# Nanobody mutants against a Flammeovirga HNH domain protein

The target was an HNH nuclease domain-containing protein from Flammeovirga, possibly just one domain of the full protein. Its site comprised an N-terminal helix and the following loop, a short helical segment in mid-chain, and a hydrophobic helix near the C-terminus.

Target sequence: MNKQQQDIAWNKLKPLGKKDPFLWRQDQCGAAIYRYSYGKTTAFGWEVDHIYPKGLQGNITKKAVNGINNSYNLIAMHWKNNKSKSINYPSFNSAVTYDSKKRANVNSNKNFTVNILVQVILRLIFGI

Starting nanobody: QVQLVETGGGLVQTGGSLRLSCKASGRTSSIFYMGWFRQAPGKERDFVAKILWRLGITTYADSVKGRFTISRDNASNMVYLLMNNLKPEDTAVYYCAASQSIFGSLSDERYVVYWGQGTQVTVSS

All structures and outcomes here came from computation, and none from an assay. Numbering runs sequentially along each chain, without an antibody scheme. Each nanobody mutant was compared with the parent sequence, meaning the best design up to that point.

At the start, the binder's CDR1 lay against target Q4, I8 and Y72 and reached the C-terminal helix. CDR2 covered target L117, V120 and I121 on that helix, while CDR3 followed the target from N11 to G17.

## 1. R54I/I102P

R54I/I102P strengthened predicted binding and became the parent sequence. In CDR2, isoleucine kept arginine's contacts with target Y72 and I121, plausibly suiting that nonpolar patch better. In CDR3, proline stayed against target K12 and V118, but the backbone hydrogen bond to K12 disappeared. Binder R27 gained a salt bridge to target D7, while binder R110 lost its hold on target P15 and G17. Neither mutation could be credited alone.

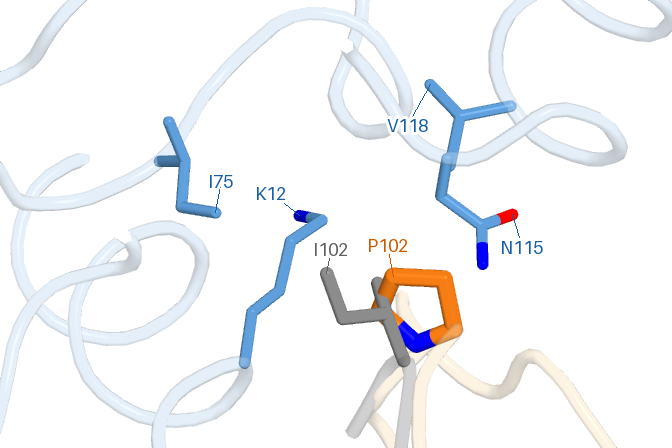
I102P is shown with the old side chain in gray, the new one in orange, and target K12, I75, N115 and V118 in blue. Dashes in these pictures mark polar contacts in a single prediction; some don't hold up in repeat predictions, and the text doesn't count them.

## 2. S101T/Y111F

Predicted affinity fell sharply with S101T/Y111F, both in CDR3. Threonine preserved serine's hydrogen bond to the target K12 backbone, but neighboring binder P102 lost contact with K12. Phenylalanine shifted from target L13 and K14 to K14 and P15. These modest rearrangements did not explain so large a drop.

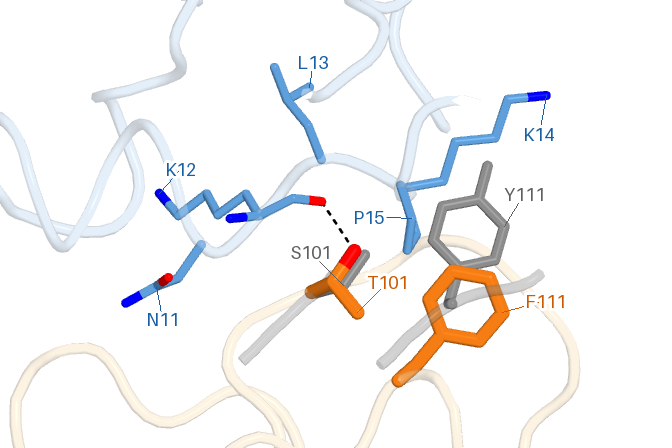
S101T and Y111F are shown with target N11, K12, L13, K14 and P15.

## 3. I54W

I54W weakened predicted binding. Tryptophan retained target Y72 and I121, added a hydrogen bond to Y72 and reached target I125. The extra contacts brought no benefit, perhaps because the bulky ring fitted less comfortably than isoleucine.

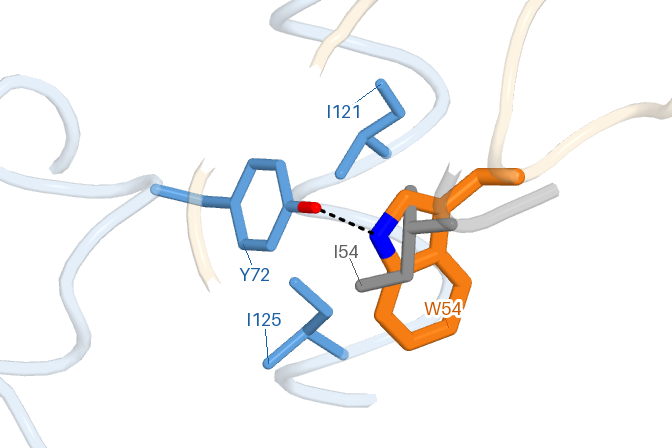
I54W is shown beside target Y72, I121 and I125.

## 4. S101D

With S101D, predicted binding was much weaker. Serine had nestled against target K12 and hydrogen-bonded to its backbone, whereas the mutant could not be placed reliably on the target. A carboxylate cannot donate a hydrogen bond as a hydroxyl can, and may have been unwelcome there despite the nearby lysine.

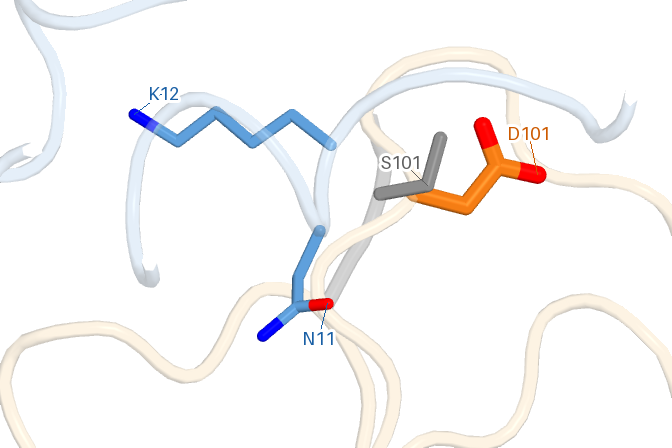
S101D is shown near target N11 and K12.

## 5. I31W/S101E

Predicted affinity dropped for I31W/S101E. Position 31 in CDR1 held target Y72 through its backbone, so tryptophan kept that bond without adding contacts. Glutamate still touched target K12 but lost serine's hydrogen bond, and the salt bridge from binder R27 to target D7 also went. Losing the serine was a plausible cause, though it was not isolated here.

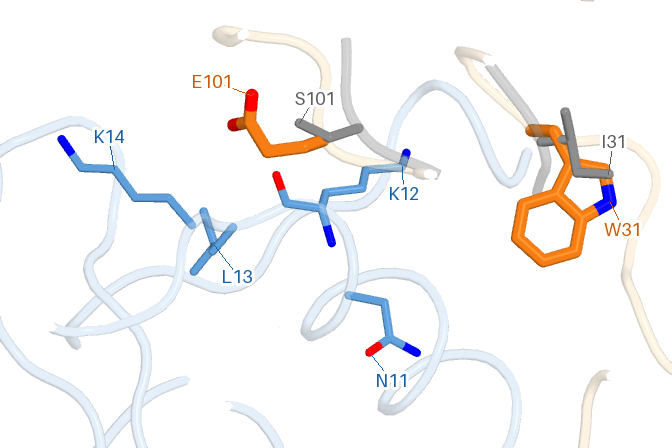
S101E and I31W are shown with target N11, K12, L13 and K14.

## 6. F32G/Q100S

The F32G/Q100S mutant had lower predicted affinity. The ring of F32 in CDR1 had bridged target Y72, V118 and I121, whereas glycine only grazed Y72. Position 100 in CDR3 made faint contact before and after. Binder L52 and P102 picked up target I121, but probably could not replace the missing ring.

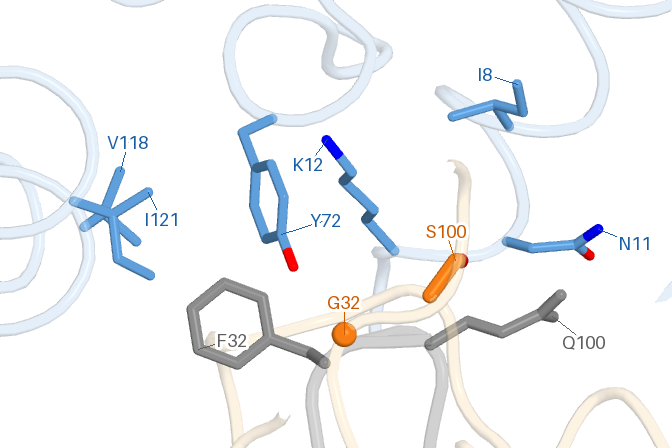
F32G and Q100S are shown among target I8, N11, K12, Y72, V118 and I121.

## 7. I54V/Y111W

I54V/Y111W reduced predicted affinity. Valine maintained contact with target Y72 and I121 using a smaller surface, and tryptophan added target P15 to L13 and K14. The bridge between binder R27 and target D7 was lost. The contacts did not reveal which mutation was responsible.

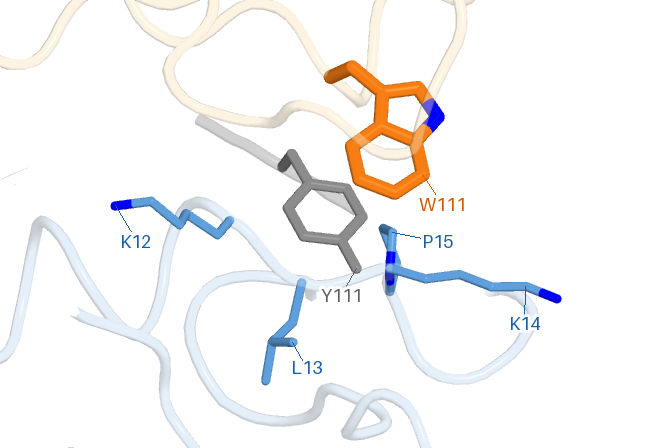
Y111W is shown with target K12, L13, K14 and P15, with the old binder overlaid on the new pose.

## 8. I54L

I54L left predicted binding about the same, and the parent sequence was retained. Leucine kept target I121 but let go of Y72. Binder Y33 gained target L117, while binder F32 lost target V118. An aliphatic side chain of this size apparently served with either branching pattern.

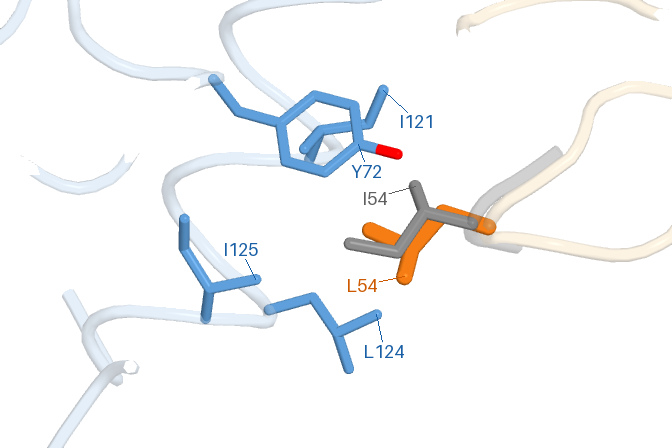
I54L is shown beside target Y72, I121, L124 and I125.

## 9. L55E/P102Q

Predicted binding became far weaker with L55E/P102Q. L55 in CDR2 had covered target V120 and I121, and P102 had rested against target K12 and V118. The mutant had no dependable modelled position on the target. Putting a charge against a hydrophobic helix and removing proline's constraint on CDR3 could each have contributed.

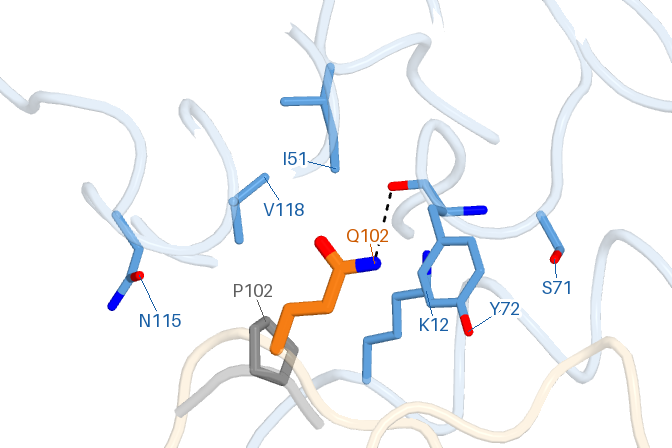
P102Q is shown with target K12, I51, S71, Y72, N115 and V118.

## 10. S29D

S29D raised predicted affinity and was carried forward. This CDR1 serine had only brushed target S71, and aspartate lay loosely near target Q4, I8, S71 and Y72. The mutation alone produced the gain, but such light contacts did not explain it.

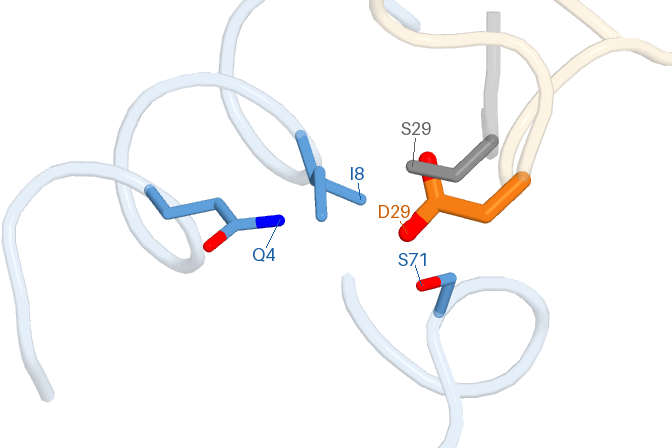
S29D is shown near target Q4, I8 and S71.

## 11. F32M/L52Y

F32M/L52Y gave weaker predicted binding. Methionine held target Y72 and I121 but gave up the contacts phenylalanine made with K12 and V118. Tyrosine in CDR2 met target L117 just as leucine had. The shrunken footprint at position 32 suggested that a flexible chain filled this space less well than a ring, although tyrosine may have shared the blame.

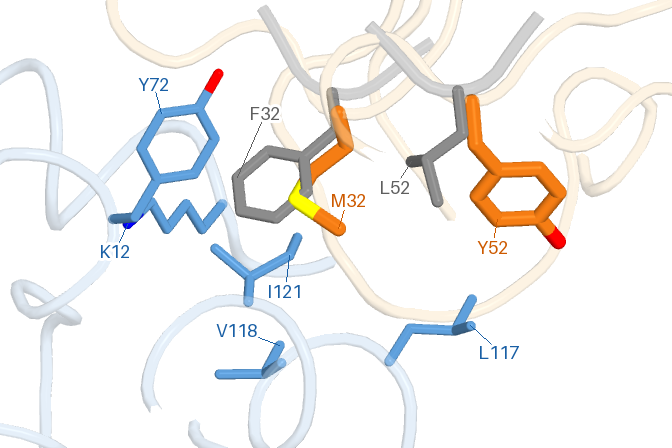
F32M and L52Y are shown with target K12, Y72, L117, V118 and I121.

## 12. S101R

Predicted affinity fell steeply with S101R. Arginine lay against target K12 and K14, exchanging serine's hydrogen bond to the K12 backbone for one to the L13 backbone. Binder Y111 lost target L13. Since both charges had now fared badly, the position seemed to need a small neutral hydroxyl beside the target's main chain.

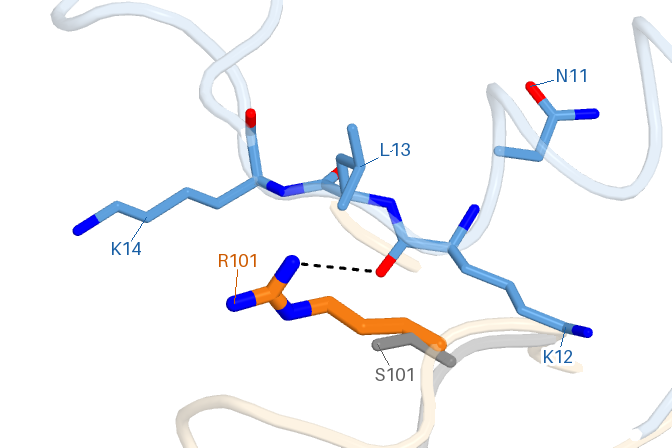
S101R is shown beside target N11, K12, L13 and K14.

## 13. S30G/Y111L

Predicted binding was stronger for S30G/Y111L, which became the parent sequence. In CDR1, glycine surrendered serine's contact with target I8. Leucine only skimmed the target loop where tyrosine had rested against L13 and K14. However, binder Q100 gained target I8 and N11, binder R27 hydrogen-bonded to target Q4, and binder R110 no longer sat close to the like charge of target K14. The smaller residues may together have let the loops settle better.

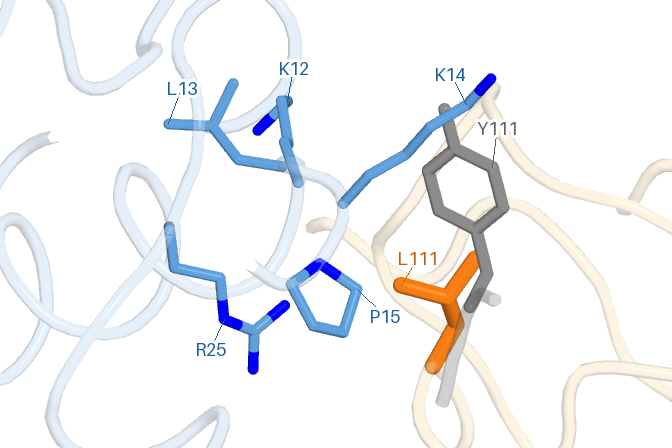
Y111L is shown with target K12, L13, K14, P15 and R25.

## 14. F32E/Q100G

F32E/Q100G lowered predicted affinity. Glutamate formed a salt bridge with target K12 and kept Y72, but abandoned L117, V118 and I121. Glycine lost glutamine's contact with target I8 and its hydrogen bond to N11, and binder F103 left target L13 and K14. The new ion pair apparently could not offset these losses.

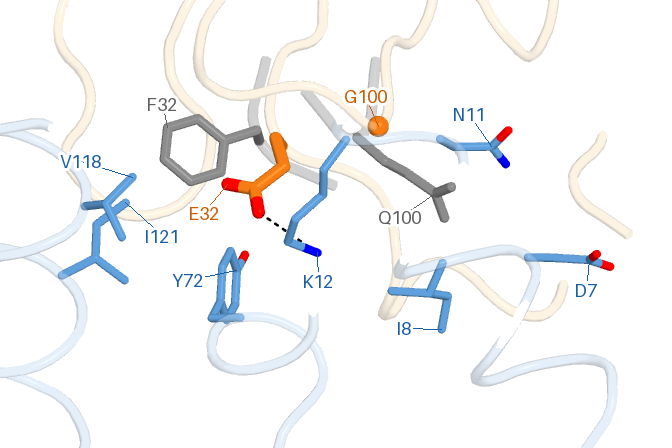
F32E and Q100G are shown among target D7, I8, N11, K12, Y72, V118 and I121.

## 15. L55N/Q100W

L55N/Q100W caused a large fall in predicted affinity. Asparagine found no stable partner where leucine had covered target V120 and I121. Tryptophan spread over target D7, I8 and N11 but lacked glutamine's hydrogen bond. Both mutants with a polar residue at 55 thus did very poorly, consistent with a hydrophobic requirement, though each carried a second mutation.

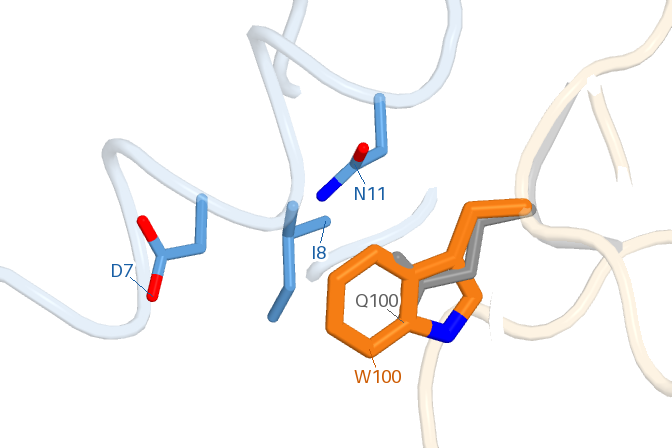
Q100W is shown against target D7, I8 and N11.

## 16. R110G

Predicted binding weakened with R110G in CDR3. In this parent sequence, arginine lay against target P15 and hydrogen-bonded to the G17 backbone, while glycine hardly reached P15. The long side chain probably secured this edge of the interface.

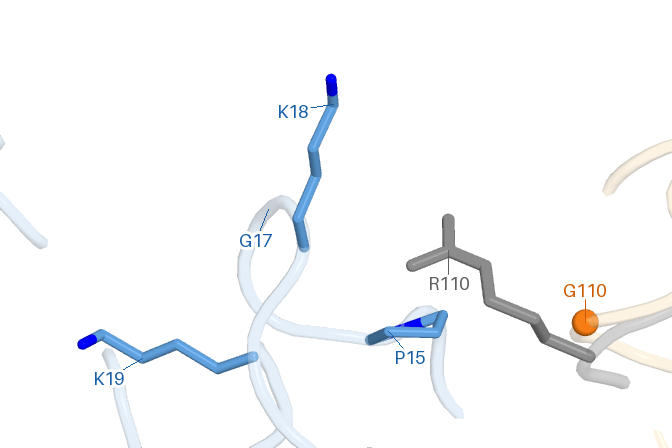
R110G is shown near target P15, G17, K18 and K19.

## 17. D29M

D29M made no appreciable difference to predicted affinity and was not adopted. Aspartate had by now formed a hydrogen bond to target S71, which methionine traded for contact with target V65 and S71. A negative charge therefore appeared unnecessary here.

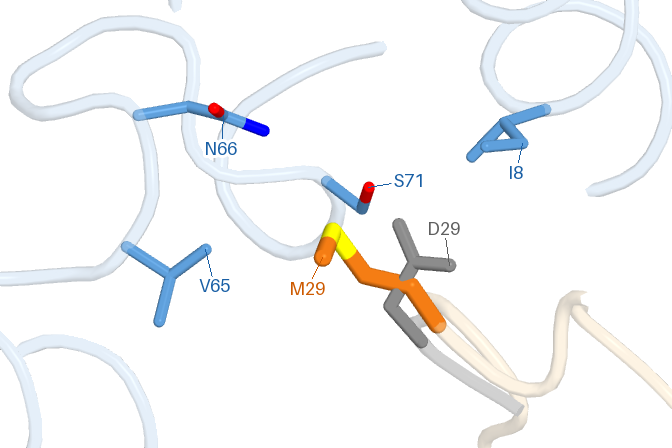
D29M is shown with target I8, V65, N66 and S71.

## 18. Q100S/P102I

For Q100S/P102I, predicted binding was weaker. Serine still touched target N11 but lost glutamine's hydrogen bond and its reach to target I8. Isoleucine restored the backbone bond to target K12, yet binder F103 lost target K12 and N115. Regaining that bond was not enough, and the two mutations' effects could not be separated.

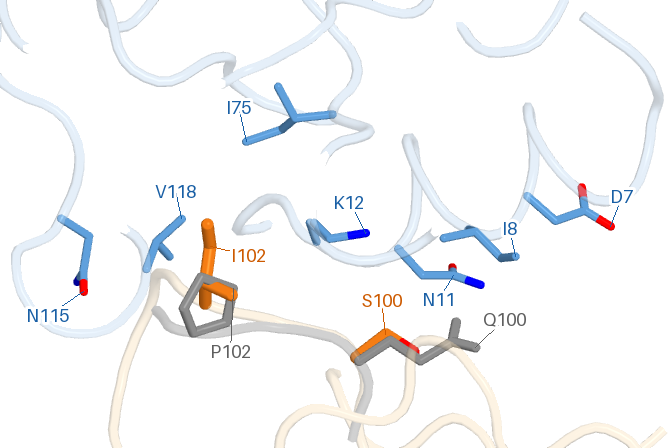
P102I and Q100S are shown with target D7, I8, N11, K12, I75, N115 and V118.

## The best design and what the target favored

Mutant 13 was the best overall, carrying S29D/S30G/R54I/I102P/Y111L relative to the start. Its predicted binding was far stronger than the starting nanobody's, and its interface was modelled with confidence.

Final nanobody: QVQLVETGGGLVQTGGSLRLSCKASGRTDGIFYMGWFRQAPGKERDFVAKILWILGITTYADSVKGRFTISRDNASNMVYLLMNNLKPEDTAVYYCAASQSPFGSLSDERLVVYWGQGTQVTVSS

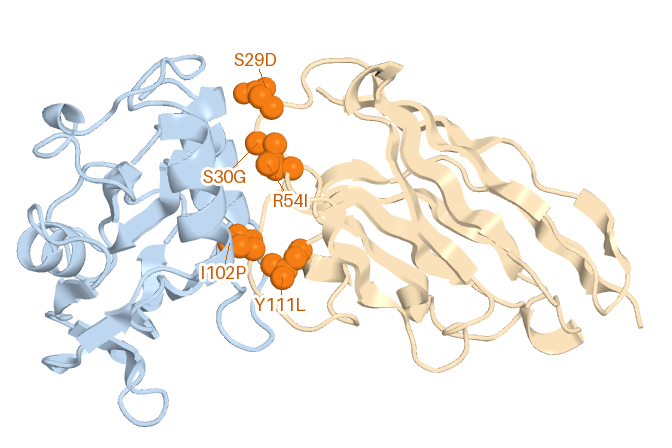
The whole final complex is shown with the target in pale blue, the binder in pale orange, and side chains differing from the start as orange spheres.

The predictions favored hydrophobic cover for target Y72 and the C-terminal helix: an aromatic ring at binder position 32, isoleucine or leucine at 54, and leucines at 52 and 55. The evidence for 32, 52 and 55 came only from double mutants.

Along the target's N-terminal helix and loop, they favored binder Q100 bonding to target N11, S101 to the K12 backbone and R110 to the G17 backbone. Binder P102 and F103 supplied nonpolar contact between the loop and the C-terminal helix, although F103 was never varied. At the margins, position 29 accepted aspartate or methionine, and glycine at 30 helped when paired with leucine at 111.

The predictions argued against replacing S101, shortening R110, putting tryptophan at 54, or placing polar residues at 32 and 55. Extra bulk or a new salt bridge was no guarantee of stronger predicted binding.